The binder covers a patch of a bacterial putative pre-16S rRNA nuclease made up of an aromatic loop, a short strand and neighboring helices that mix nonpolar and charged side chains.

Target sequence: MRIIGLDVGERTIGLAVSDPFGWTAQGIETIRRKGDLAEDLDHLKRVISQYGVEKVVVGLPRNMNGTLGPSAQRAQEIAGIIGKETGLPVEMWDERLSTTAAERTLLEGNVRRAKRKQVIDQMAAVIILQGYLDFCGKNKSP

Starting minibinder, 69 residues: GVEALLAYGRRELREEGFSDIVIQVLINQLRWLLNLFKDVMSPKALERFAKEQVEISKKLAAINEARLQ

Co-folded model of the target and the binder:
């Protein structure tokens, strides 16, 4: 099963895709939001078709205190639209549950400070999707 | 560089007894990660990162192969 992970930002949607077995995540691209959701959705639909995606996972960015802020509400709204327009199952994933080696590397400062933003932006969707895949592998729960 | 670290990863995964298809899946992810980090880490840091990622990949593969049975 190929799964796509989404990092929904104000100006971008980061995309990551799993291997066909749903074990590993890797980044593919970032959609630059053009202010027209229909165009952004058409772009996403092309990517879904290209990779044969069967499920969508969307990151849920919670506030530090665990509550849902504007970013989380935006992600939930877009996830709902994606599910309606694609007919695919969509699941929200709490980004705080990820523990990949790449995330650990960023936290431990192995990346040069001046370059951290470049890597963080490219890794966000991967961290979301890999965290979801790791959870499913351990618990066999969707 | 990157290709030397990928060769290391393939060797380590083959020594664990994983199939060629499992190894290819894991190496595809490792390649993507190494290409992402190669310009933002020192060579020593990249080597350490690659070795750590290979160990994580071994654990992931062991879990997922058990699920196939």

All structures and outcomes here are model predictions, and none comes from an experiment. Each variant is compared with the baseline, the best design so far, and every substitution is in the binder.

What does Gln29→Thr/Arg67→Asp do to the starting design?

Prediction: The pair is expected to hurt. In helix 2, Gln29 hydrogen-bonds to target Gln130 and the Ala25 backbone, while the shorter threonine bonds only to target Thr24. In helix 3, Asp67 removes a like-charge pairing with target Lys140, so the lost bonds are the likelier cause.

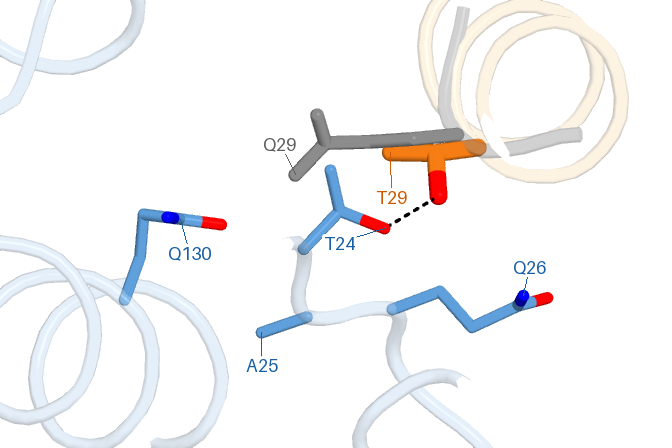
Gln29→Thr near target Thr24, Ala25 and Gln130, with the old side chain gray, the new one orange and target residues blue. These views use one predicted model apiece and draw its polar contacts as dashes; only those that persist from model to model count as bonds in the text.

How does Glu3→Gln/Phe37→Leu fare?

Prediction: Computed binding is about the same, and the baseline stays. Position 3, in helix 1, makes no lasting target contact either way. In helix 2, Leu37 keeps target Val119 but gives up Ala102 and Val111, apparently at little cost.

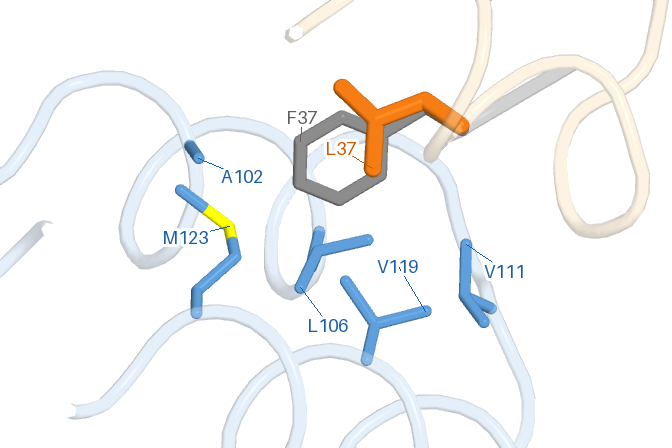
Phe37→Leu beside target Ala102, Val111 and Val119.

What happens with Leu60→Arg in helix 3?

Prediction: This substitution is predicted to boost binding and is carried forward. Leucine rests against target Trp23, whereas arginine lies along target Gln130 and forms a salt bridge with Asp134. A long, positive side chain seems to suit this polar, acidic spot.

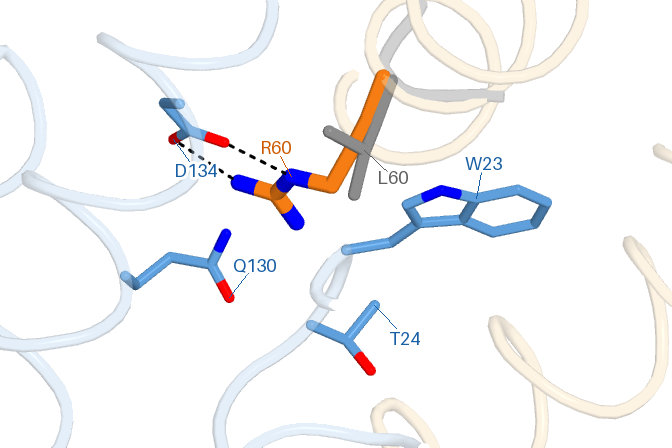
Leu60→Arg among target Trp23, Gln130 and Asp134.

Does Phe37→Leu/Arg67→Gln make a difference?

Prediction: The variant comes out level and is set aside. Leu37 retains target Leu107 and Val119 but loses Val111 and Met123. Gln67 exchanges contact with target Gly137 for a hydrogen bond to Lys140. The effects may be small or may cancel.

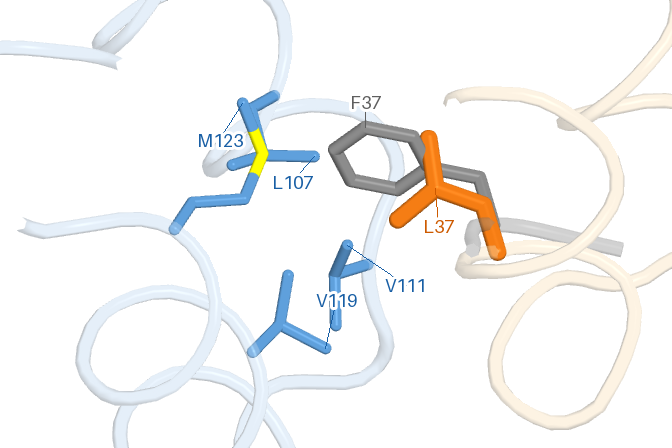
Phe37→Leu with target Leu107, Val111, Val119 and Met123.

What about Arg67→Gln alone?

Prediction: Expected binding is essentially unchanged, so Arg67 stays. Contact moves from target Gly137 to Lys140. This suggests that the preceding pair hid no large opposing effects.

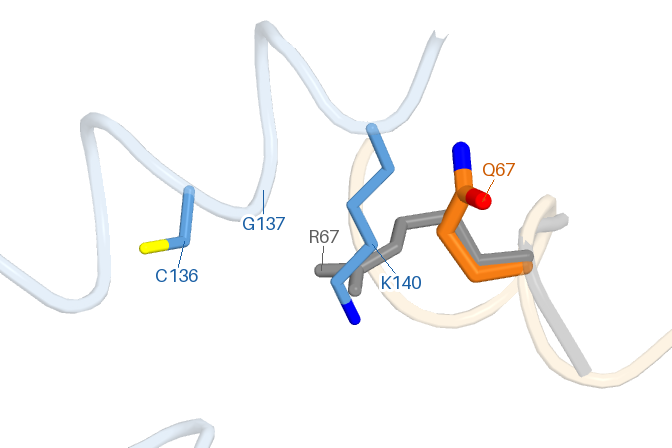
Arg67→Gln near target Gly137 and Lys140.

How does helix 2 respond to Val25→Asn?

Prediction: The substitution is computed to be neutral and is not kept. Asparagine still meets target Asp19 and Phe21 but loses Trp23, which binder Glu65 now touches. This site appears to tolerate a polar group.

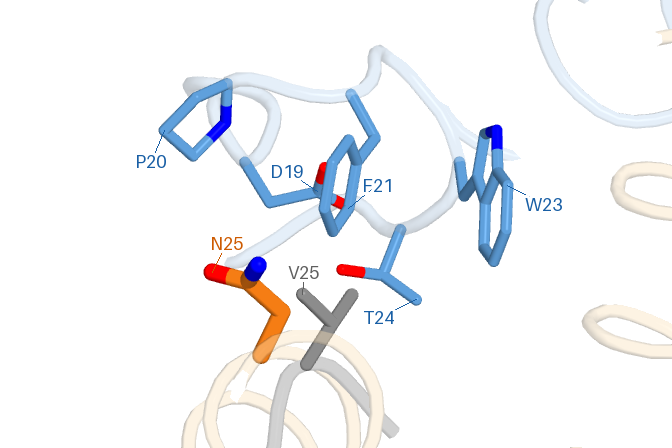
Val25→Asn facing target Asp19, Phe21 and Trp23.

Where does Arg60→Lys/Leu68→Met land?

Prediction: It comes out behind. Lysine keeps the positive charge but loses the salt bridge to target Asp134, only grazing Trp23, Thr24 and Gln130. Met68 contacts target Trp23 as leucine does. The loss probably reflects lysine's shorter reach, though the pair does not isolate it.

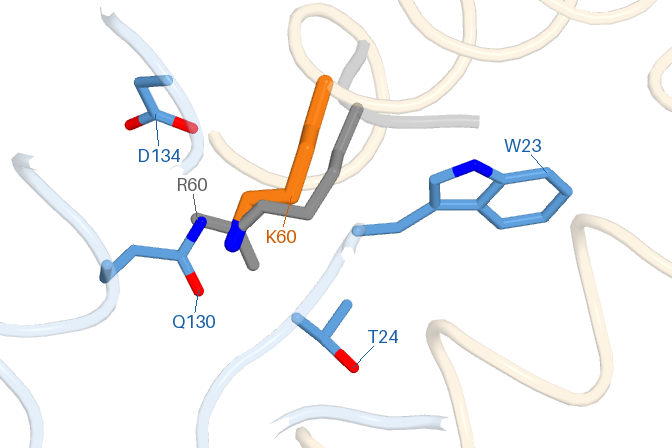
Arg60→Lys near target Trp23, Thr24, Gln130 and Asp134.

What follows from Gln29→Ser/Trp32→Ser?

Prediction: Modelled binding is much weaker. In the baseline, Trp32 spans target Gln26, Gly27, Met123 and Val126 and hydrogen-bonds to the Gly27 backbone, next to the bonds made by binder Gln29. With two small serines, the binder cannot be placed reliably. Together, the original residues likely anchor helix 2 to the target strand.

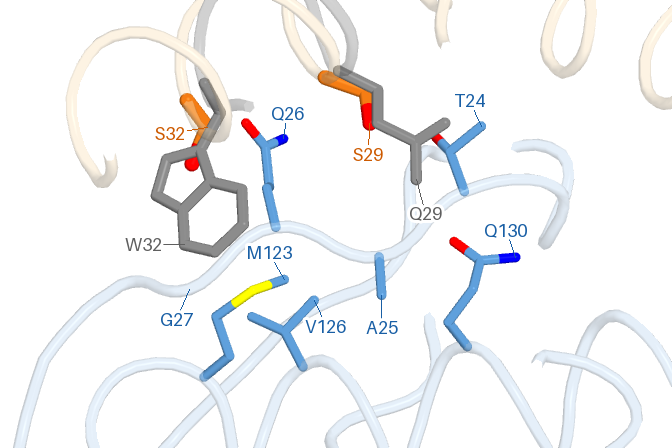
Gln29→Ser/Trp32→Ser with target Ala25, Gly27, Met123, Val126 and Gln130.

What is the effect of Arg60→Asp?

Prediction: It is computed to be unfavorable. Aspartate holds no consistent target contact, so the bridge to target Asp134 and the packing against Gln130 disappear. Binder Ile63 also loses target Gly137. A short, negative side chain is plausibly a poor partner for a nearby carboxylate.

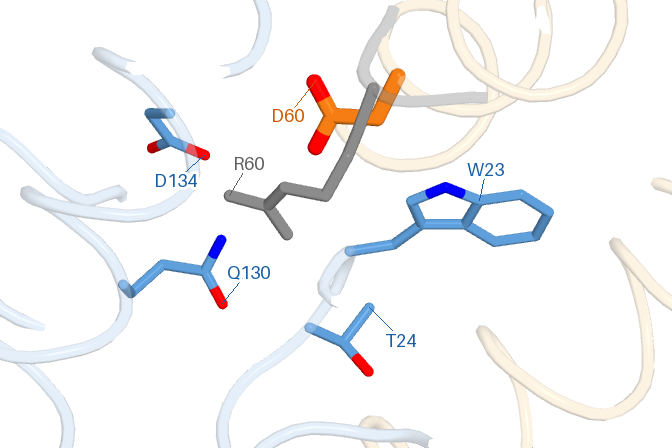
Arg60→Asp near target Gln130 and Asp134.

How does Val25→Gln/Leu36→Thr, both in helix 2, compare?

Prediction: It comes out ahead and becomes the baseline. Gln25 keeps valine's contacts with target Asp19, Phe21 and Trp23, and binder Leu26 gains target Thr24. Thr36 merely brushes target Gln122, where leucine contacts Val119, Gln122 and Met123. The contacts do not clearly explain the gain, and neither substitution can take sole credit.

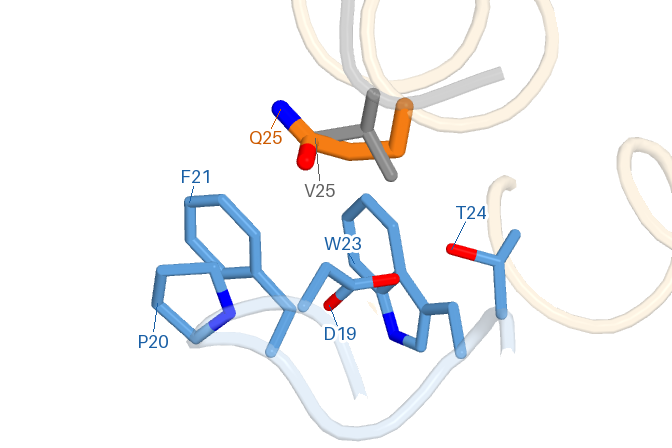
Val25→Gln facing target Asp19, Phe21 and Trp23.

What does Asn28→Leu/Glu52→Leu bring?

Prediction: The pair is predicted to diminish binding. Position 28, in helix 2, skims target Gln26 either way. In helix 3, Leu52 keeps target Leu106 but cannot make glutamate's hydrogen bond to Asn110. That loss may outweigh new contacts from binder Ile21 to target Trp23 and from binder Asp39 to target Arg112.

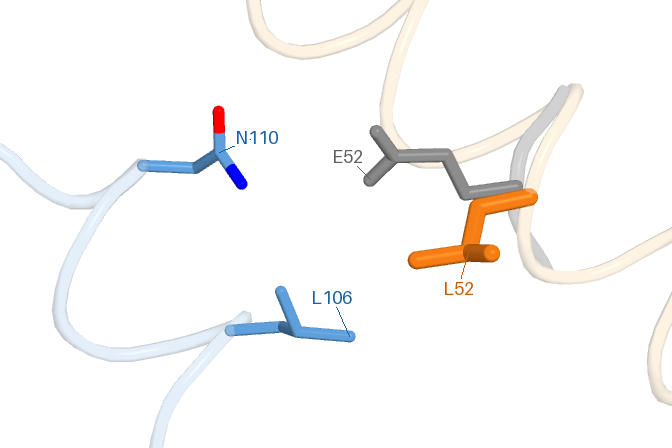
Glu52→Leu beside target Leu106 and Asn110.

And Gln25→Ile/Arg67→Gln?

Prediction: Computed binding is weaker. Ile25 loses target Trp23, and binder Leu26 loses target Thr24, while Gln67 hydrogen-bonds to target Lys140. Since Arg67→Gln alone is neutral on an earlier baseline, the branched isoleucine is the likelier cause.

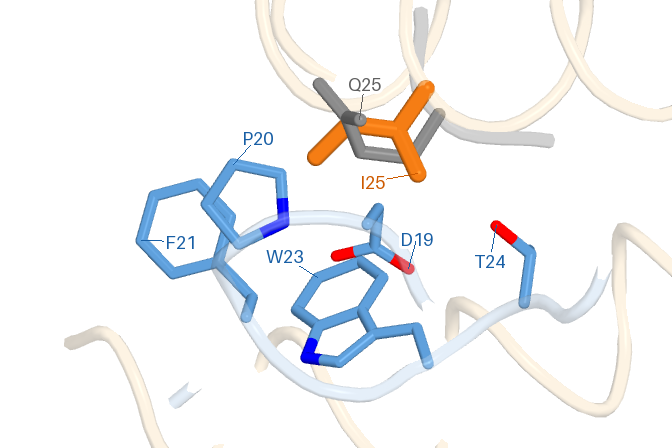
Gln25→Ile near target Asp19, Phe21, Trp23 and Thr24.

Does Met41→Tyr/Phe49→Leu shift the balance?

Prediction: The variant roughly ties with the baseline, which stays. Loop residue 41 leaves target Asn110 and Val111 for Thr105 and Gly109, hydrogen-bonding to the Thr105 backbone. In helix 3, position 49 moves from target Leu107 to Thr105. Lost packing elsewhere, and binder Glu52 nearing target Glu108, may offset the new contacts.

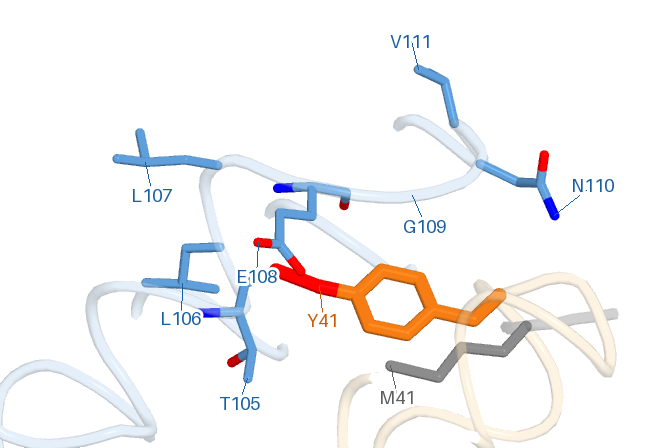
Met41→Tyr among target Thr105, Gly109, Asn110 and Val111.

What comes of Gln53→Val/Asn64→Leu in helix 3?

Prediction: The pair is expected to help, and both substitutions join the baseline. Position 53 remains marginal, brushing target Leu106 instead of Glu103. Leu64 meets target Trp23 as asparagine does, but may suit the ring better because it is nonpolar. Binder Ile21 also gains that ring as other contacts rearrange. The two substitutions' shares remain unresolved.

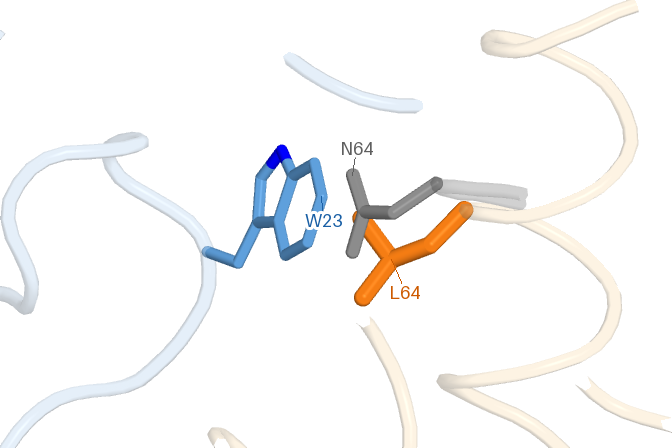
Asn64→Leu beside target Trp23.

How does Val22→Glu/Leu64→Phe turn out?

Prediction: It falls far behind. Both positions still touch target Trp23, but the binder shifts, and its Leu26, Thr36 and Phe37 lose target Thr24, Val119 and Asn110, respectively. A charge on helix 2 beside the ring, extra bulk on helix 3, or both could be responsible.

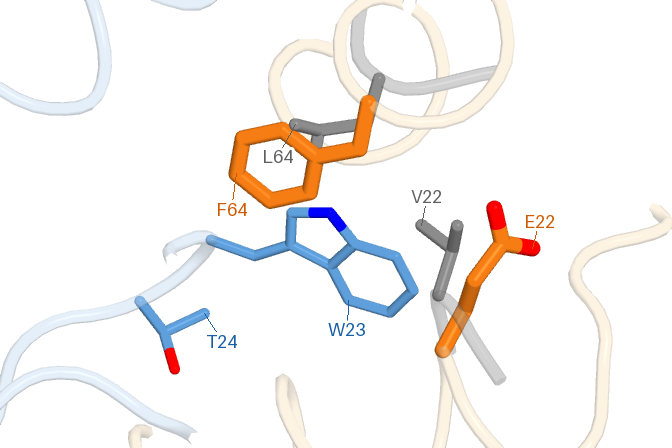
Val22→Glu/Leu64→Phe near target Trp23 and Thr24.

What does Arg67→Gln do on this baseline?

Prediction: No appreciable change is expected, and arginine is retained. Glutamine keeps contact with target Gly137 and adds a hydrogen bond to its backbone, perhaps too exposed to water to matter.

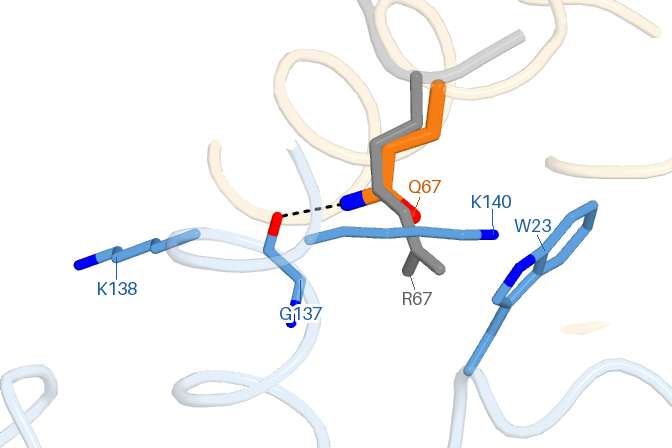
Arg67→Gln near target Gly137, Lys138 and Lys140.

How does Leu68→Tyr, at the end of helix 3, perform?

Prediction: Modelled binding holds steady, and leucine stays. Both side chains lie against target Trp23, so the added ring seems to offer nothing extra.

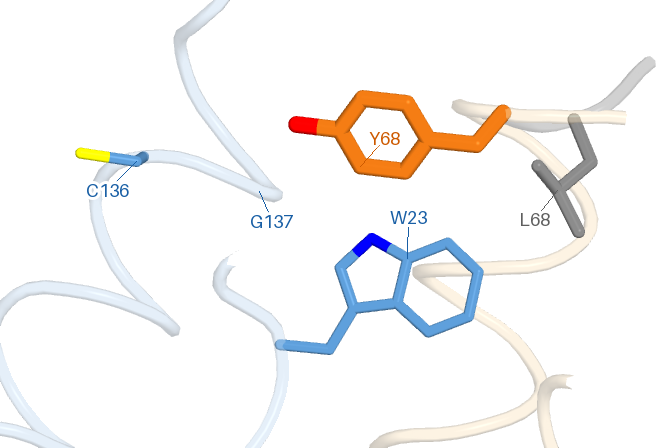
Leu68→Tyr with target Trp23, Cys136 and Gly137.

The best design overall carries Val25→Gln/Leu36→Thr/Gln53→Val/Leu60→Arg/Asn64→Leu. Its predicted binding is much stronger than that of the start, and its interface is modelled with confidence.

Final sequence: GVEALLAYGRRELREEGFSDIVIQQLINQLRWLLNTFKDVMSPKALERFAKEVVEISKKRAAILEARLQ

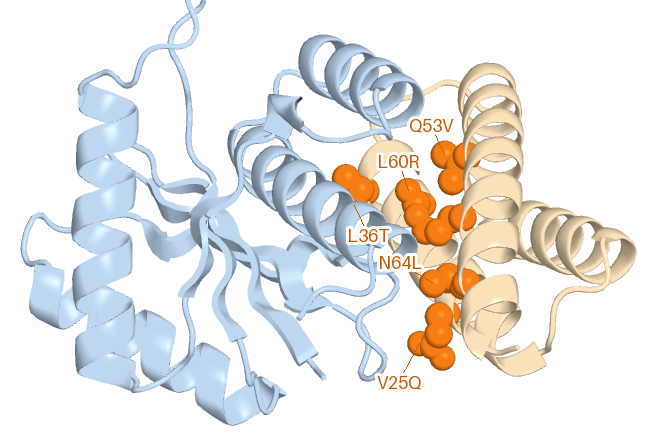
The final complex, with the target pale blue, the binder pale orange and side chains that differ from the start as orange spheres.

Against this target, the predictions favor a binder that keeps Gln29 and Trp32 together, supplying hydrogen bonds to the target strand and broad aromatic packing. They favor arginine at 60, which bridges to target Asp134 and, in the final design, Glu103. Around target Trp23, the preferred design places nonpolar Ile21, Val22, Leu64 and Leu68. Gln25 is favored in combination with Thr36, and Leu64 with Val53. Binder positions 37, 67 and 68 have some latitude, accepting leucine, glutamine and tyrosine, respectively.

The predictions argue against aspartate at 60. On the evidence of paired substitutions, they also discourage lysine there, short side chains at 29 and 32, isoleucine at 25, leucine at 52, and glutamate at 22 combined with phenylalanine at 64.